# Designing a minibinder for an RNA 2',3'-cyclic phosphodiesterase

The starting design is an 81-residue minibinder against the Methylomonas RNA 2',3'-cyclic phosphodiesterase.

Target: MKRLFFALWPNQDTRRQCNQLSLKMLGCGKPVAANNLHVTLLFLGLVDAAGQQAVSKAACRIAIEPFCLAFDRVDFWKKPAIVCLRAEQVDRVLSTWVETLTVAALENGIAVDQRPYKPHVTLLRKAKQLPVAEFEPIIWRAEGFCLVESCSTPSGVEYRVLERWGLSA

Starting design: GEEEFYYYLRLLFLFDLILQLIMRFPGLFTKSEIREFLREFKRFLKAARRQYPEFGYDPNGYYYYDDDDDDFFYYLLSFIQ

Structure prediction before any mutation:
């Protein structure tokens, strides 16, 4: 059993920009480690080898069209206690990827969150308030997506990209 | 040391499987059973986090495992409504 999710993974420059922004907000919460920054497409939870193979096969059939997300606003989500970056405009390509992956998970008995998808980059966890920060929009170029394992360690989670789909995979 | 961590990790996997069962088949459990399960899960996470402060925390769904959010039950109920 592995704890799995589909995600957009940042390039080095995007990771640096997100991390630099989070460091301006230290009083409002605990920063997510730079290496853990990502945009979740779909969290699968614990999945056995057969389930992993099934969702990977479904991912292979998705047509990859590159697009950009402009992360241009900061939100505070009180219930999860996070500060995150949001994109005002969400490309239909991204929504289609999430919908296709959602259907594939459900067809294979994997329970997933079916609420409307809201792409975000978590910058701070255990957040207490909305930070006051002005920043230039962070442009996230998406040329594909990946399947990621969330590995628990004594010092926290480590993410391991298991498989990539797209132009830069 | 490592033996204690892997003990906690096995229990975390058990709690995760029960959570996924509740989410997949919500009609199999009463609200009282779900509430008791979540209380025990929270107690478990609190105990594990005394030794491993980042234990069970995952930024993807970190509101599942973050003991600072005492209303985790609340979030899970939003899946089954």
């Amino acid at each position: 059993m592995k704890r799995l999710f589909f995600a957009l993974w940042p390039n080095q420059d995007t990771r640096r920009q997100c991390n630099q922004l989070s460091l301006k907000m230290l009083g409002c919460g605990k920063p997510v480690a730079a290496n853990n920054l990502h945009v979740t497409l779909l969290f699968l939870g614990l999945v056995d080898a057969a389930g992993q193979q099934a969702v990977s096969k479904a991912a292979c059939r998705i047509a990859i069209e590159p697009f950009c997300l402009a992360f241009d606003r900061v939100d505070f989500w009180k219930k999860p206690a996070i500060v995150c970056l949001r994109a005002e405009q969400v490309d239909r390509v991204l929504s289609t990827w999430v919908e296709t992956l959602t259907v594939a998970a459900l067809e294979n008995g994997i329970a997933v969150d079916q609420r409307p998808y809201k792409p975000h980059v978590t910058l701070l966890r255990k957040a207490k308030q909305l930070p006051v920060a002005e920043f230039e929009p962070i442009i996230w170029r998406a040329e594909g997506f990946c399947l990621v394992e969330s590995c628990s360690t004594p010092s926290g989670v480590e993410y391991r990209v298991l498989e990539r789909w797209g132009l830069s995979a | 040391g490592e033996e204690e961590f892997y003990y906690y990790l096995r229990l975390l996997f058990l709690f995760d499987l029960i959570l996924q069962l509740i989410m997949r088949f919500p009609g199999l459990f009463t609200k009282s059973e779900i509430r008791e399960f979540l209380r025990e899960f929270k107690r478990f996470l609190k105990a594990a986090r005394r030794q491993y402060p980042e234990f069970g925390y995952d930024p993807n769904g970190y509101y599942y495992y973050d003991d600072d959010d005492d209303d985790f039950f609340y979030y899970l109920l939003s899946f089954i409504q």

The binder's first helix lies across target L46, a long loop reaches target R3, K30, H38 and R125, and the third helix meets target D113 and R115. All structures and binding outcomes here are model predictions, so experiments might disagree.

Each candidate makes swaps in the working design, the best binder so far.

## Candidate 1

Problem: What do F13Y and L17F in the first helix, written F13→Y and L17→F, do alongside E54→R in the loop?

Solution: The candidate ranks far worse, with no reliable pose. Both helix residues originally rest on target L46, while E54 pairs with target K30 and R125. Crowding or charge repulsion could be responsible.

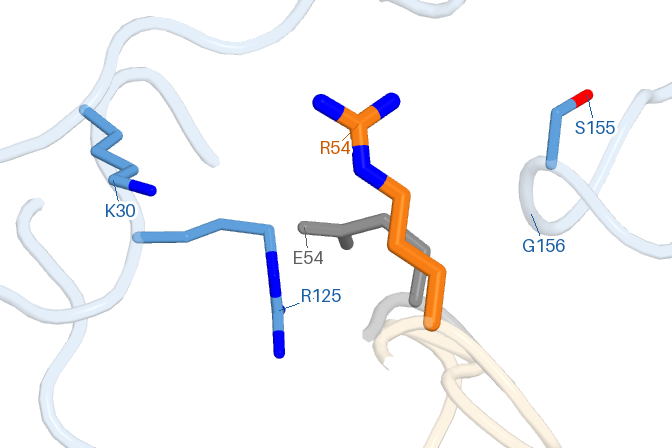
E54→R near target K30 and R125, with the old side chain gray, the new one orange and target residues blue. Dashes in these pictures mark polar contacts in a single prediction; only those that persist from model to model count as bonds in the text.

## Candidate 2

Problem: How does the loop swap N60→T fare?

Solution: Predicted affinity holds steady. Asparagine's hydrogen bonds to target H38, T40 and Y159 give way, in a shifted pose, to packing on T40 and a backbone bond to H120. The original network appears replaceable.

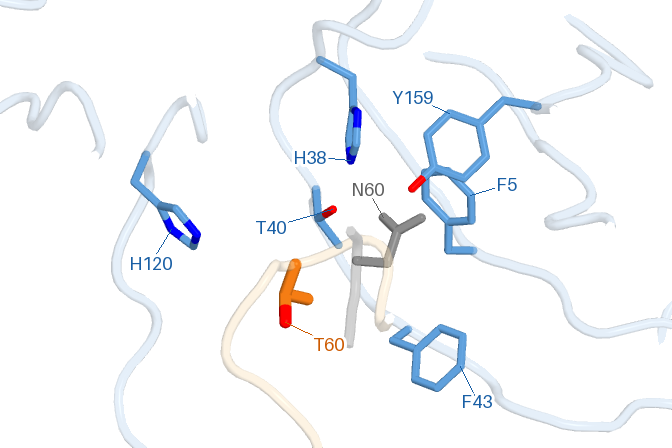
N60→T among target H38, T40, H120 and Y159.

## Candidate 3

Problem: What follows from D16→E in the first helix, with E54→G and N60→I in the loop?

Solution: The ranking is about the same. The binder shifts, and E16 adds a salt bridge to target R3, perhaps offsetting those lost at positions 54 and 58. I60 makes the contacts threonine did.

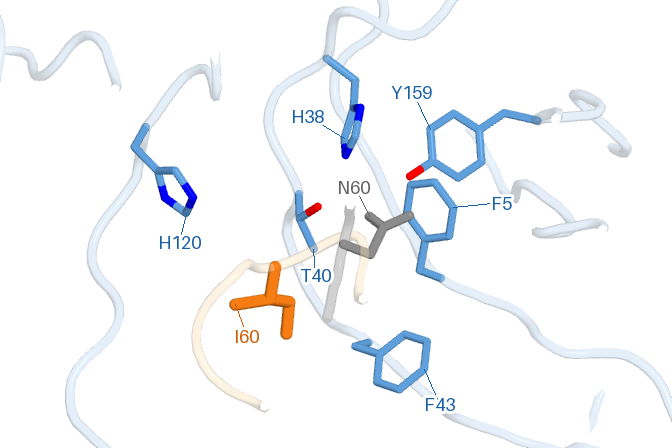
N60→I among target H38, T40, H120 and Y159.

## Candidate 4

Problem: Does the loop swap D68→Y matter?

Solution: Predicted binding hardly changes. Neither side chain keeps steady contact with the target, which may explain the tolerance.

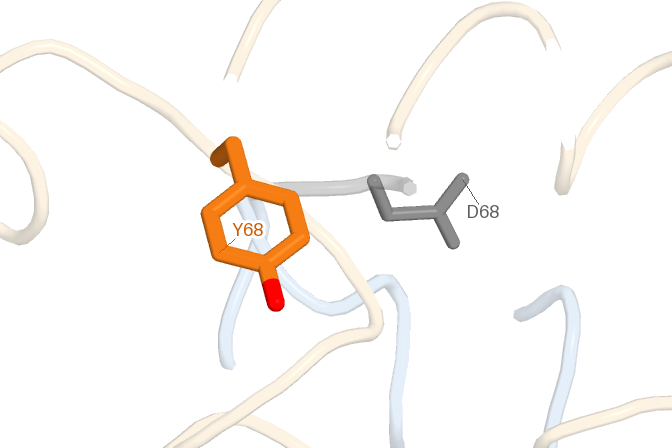
D68→Y, old binder overlaid on the new pose, with no target residue close enough to draw.

## Candidate 5

Problem: What does Q20→V do in the first helix?

Solution: Predicted affinity falls sharply. Glutamine lies against target G45 and L46 and hydrogen-bonds to the L46 backbone. Valine only grazes M1 and L46, and binder R24 loses target G109 as the pose moves. A polar link to this strand's backbone probably helps anchor the helix.

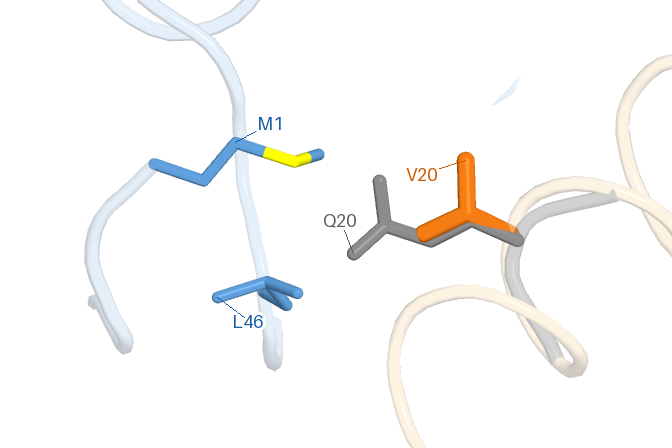
Q20→V near target M1 and L46, with the old binder overlaid on the new pose.

## Candidate 6

Problem: How do F13→Y, Q20→L and E54→R fare together?

Solution: This is a much poorer predicted binder, without a dependable pose. Leucine cannot make glutamine's hydrogen bond, and arginine brings positive charge toward target K30 and R125, but their effects cannot be separated from that of Y13.

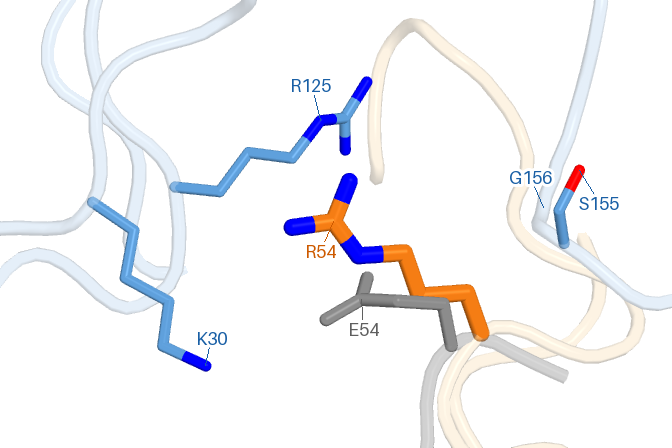
E54→R beside target K30, R125, S155 and G156.

## Candidate 7

Problem: What happens with D68→E in the loop?

Solution: It ranks far worse. The pose shifts, although neither acid steadily touches the target. Binder D58 loses its salt bridge to target R3, but candidate 3 tolerates that loss, so the contacts leave this result unexplained.

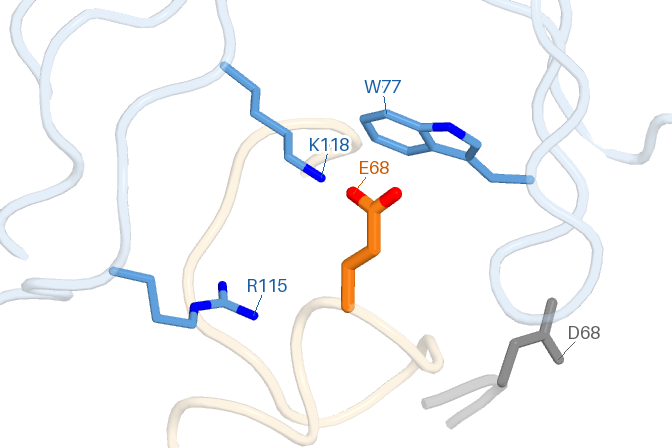
D68→E with target W77, R115 and K118, the old binder overlaid on the new pose.

## Candidate 8

Problem: What comes of Q20→R and E54→D, plus Y75→M in the third helix?

Solution: Predicted affinity drops steeply. D54 pairs with target K30, R125 and K126, but R20 lacks the hydrogen bond to target L46, and M75 gives up tyrosine's hold on target R115. Those losses may outweigh the extra salt bridge.

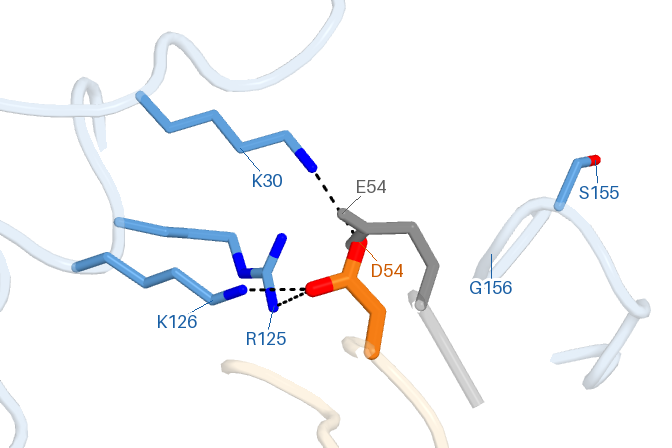
E54→D near target K30, R125 and K126.

## Candidate 9

Problem: How does E54→S alone compare?

Solution: It ranks far worse and finds no convincing pose. Neutral serine cannot form salt bridges to target K30 and R125. Charge likely matters here, although candidate 3 tolerates glycine alongside other swaps.

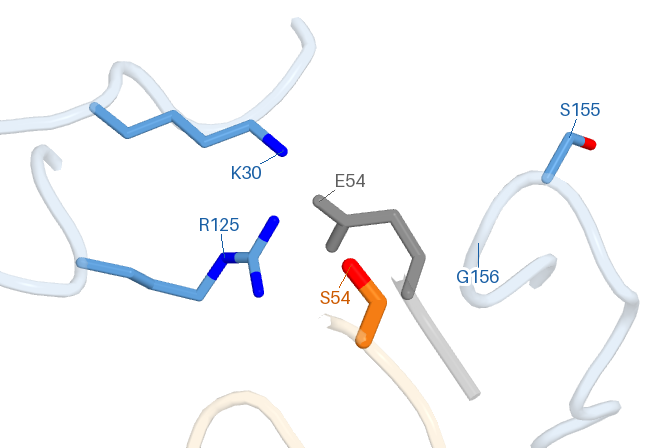
E54→S near target K30 and R125.

## Candidate 10

Problem: What do Y57→G and N60→H in the loop do with Y74→F in the third helix?

Solution: The ranking stays level. G57 and H60 make only glancing contacts in place of the packing on target R125 and the asparagine's hydrogen bonds, while position 74 still lacks a steady partner. New contacts in the shifted pose, including binder Q20's bond to the target L44 backbone, may compensate.

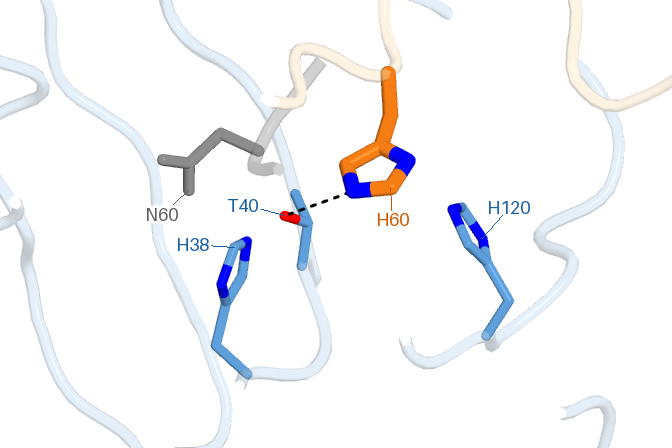
N60→H near target H38, T40 and H120, with the old binder overlaid on the new pose.

## Candidate 11

Problem: What does E54→D do on its own?

Solution: Predicted affinity rises, and this becomes the working design. The shorter acid keeps the salt bridge to target R125, loses K30 and packs against V157. The pose shifts: binder L12 and F13 reach target R3, and binder Q20 bonds to the backbone of target L44 instead of L46. The gain may come from this reseating. It also points to the other swaps as candidate 8's trouble.

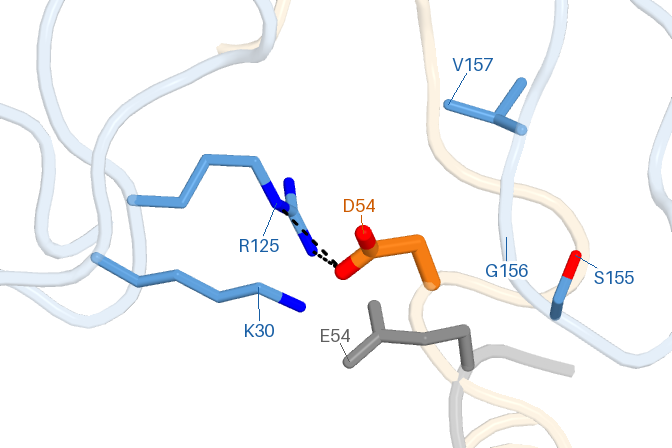
E54→D among target K30, R125 and V157.

## Candidate 12

Problem: How do the helix swaps L12→Y and D71→Y fare with D54→T?

Solution: The candidate ranks far worse, and its pose is uncertain. Threonine removes the charge paired with target R125, while tyrosines add bulk near target R3 and R115. Any of the three could contribute.

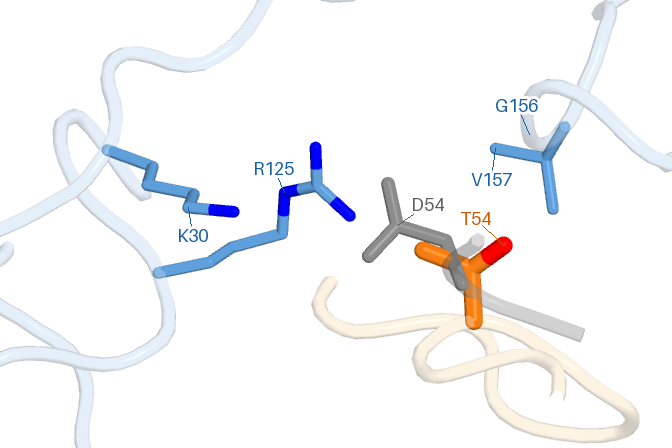
D54→T near target K30, R125 and V157.

## Candidate 13

Problem: What does the loop swap F55→W bring?

Solution: It gives a much poorer predicted binder. Both rings rest on target S152, but the pose moves and binder Q20 loses its bonds to the target L44 and A111 backbones. The larger ring may push the binder out of position.

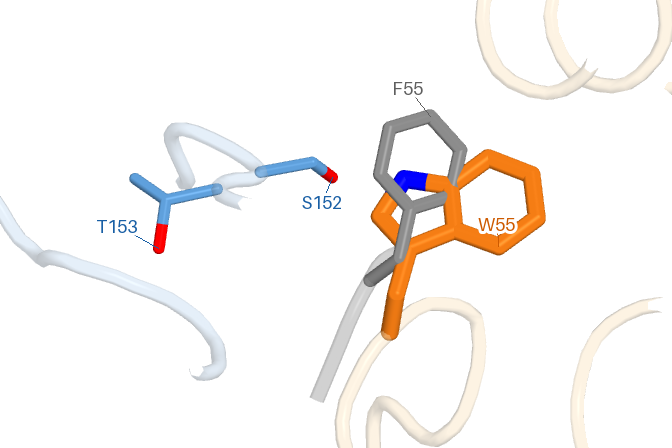
F55→W beside target S152 and T153.

## Candidate 14

Problem: What is the effect of D16→E alone?

Solution: Predicted affinity is essentially unchanged. Either acid pairs with target R3 and touches L46, so the extra length seems to add little, even though the pose shifts.

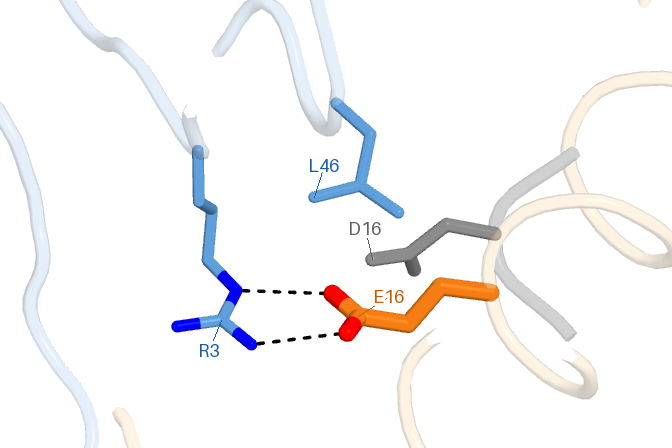
D16→E near target R3 and L46.

## Candidate 15

Problem: How does D16→M fare with the loop swaps Y57→E and D66→E?

Solution: It ranks better, and all three swaps join the working design. M16 trades the salt bridge to target R3 for packing across R3, F43, G45 and L46, a largely nonpolar patch suited to methionine. Where tyrosine hydrogen-bonds to target R125, E57 forms a salt bridge, also bonding to Y159 and, through its backbone, R3. E66 only brushes target K79 and P80. The first two look most useful, but none is isolated.

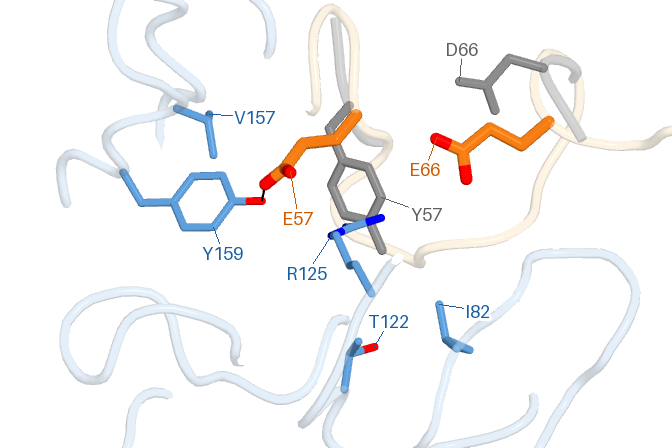
Y57→E and D66→E, with target I82, T122, R125, V157 and Y159.

## Candidate 16

Problem: What follows from Y62→N in the loop, with F72→L and Y75→F in the third helix?

Solution: Predicted affinity falls a long way. N62 gives up most of the ring's packing on target W77, P80 and H120, L72 leaves target R115, and F75 loses the bond to the target Q114 backbone. The combined loss of aromatic surface and a hydroxyl is a plausible cause.

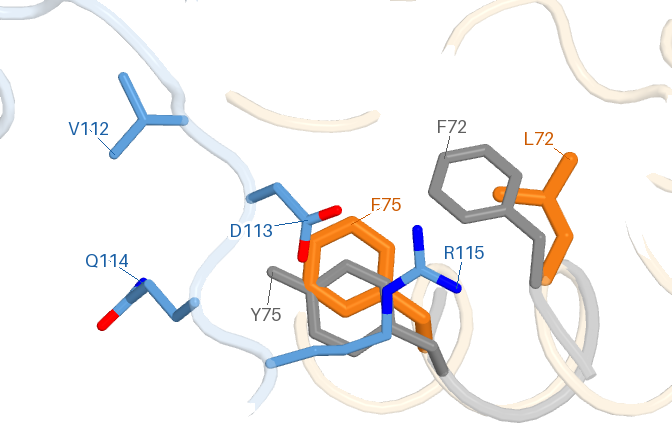
Y75→F and F72→L beside target D113, Q114 and R115.

## Candidate 17

Problem: What do L9→D in the first helix and G61→D in the loop do with Y75→F?

Solution: The candidate ranks far worse. D61 gains a salt bridge to target R125 and a hydrogen bond to T122, but binder Y62 leaves target W77 and F75 again lacks the Q114 bond. Position 9 barely reaches the target either way, though a charge there could disturb the helix. No single cause is established.

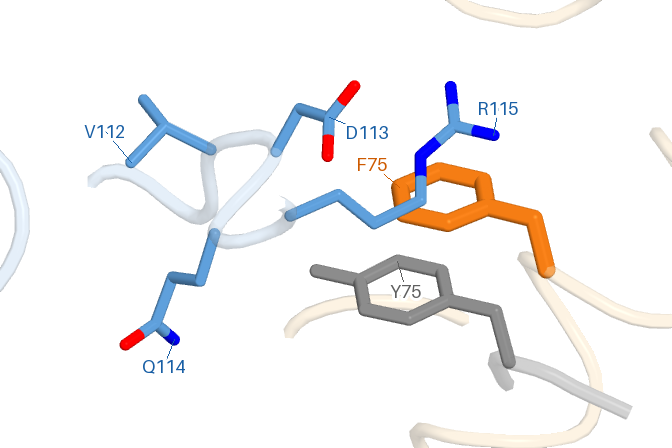
Y75→F beside target D113, Q114 and R115.

## What the target wants

Candidate 15 is the best overall. Carrying D16→M, E54→D, Y57→E and D66→E, it ranks far better than the start, with a confidently predicted interface.

Final design: GEEEFYYYLRLLFLFMLILQLIMRFPGLFTKSEIREFLREFKRFLKAARRQYPDFGEDPNGYYYYEDDDDDFFYYLLSFIQ

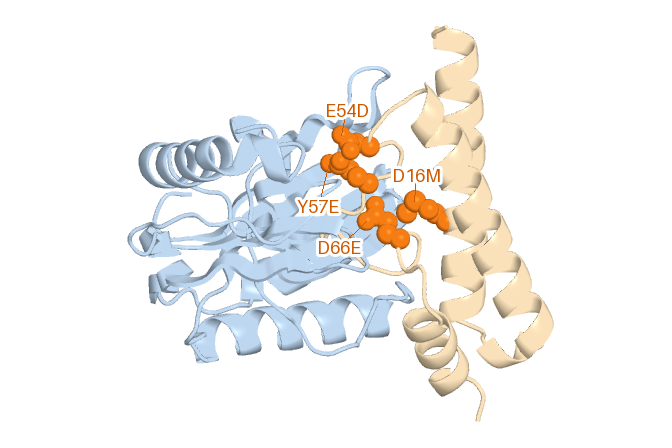
The whole final complex, target pale blue and binder pale orange, with side chains that differ from the start as orange spheres.

The predictions favor nonpolar binder residues at 13, 16 and 17 around target L46, with Q20 hydrogen-bonding to that strand's backbone. They favor loop acids facing the target's basic residues: in the final pose, D54 pairs with K30 and E57 with R125. Binder P59 sits against target F5, F43 and Y159, while position 60 appears tolerant. Aromatic binder residues Y62, F72 and Y75 cover target W77 and R115, although they are only tested in combination.

The single swaps predicted to be most harmful are valine at 20, serine at 54, tryptophan at 55 and, without clear explanation, glutamate at 68. Combined swaps also argue, less firmly, against arginine at 54 and against losing the hydroxyl of Y75.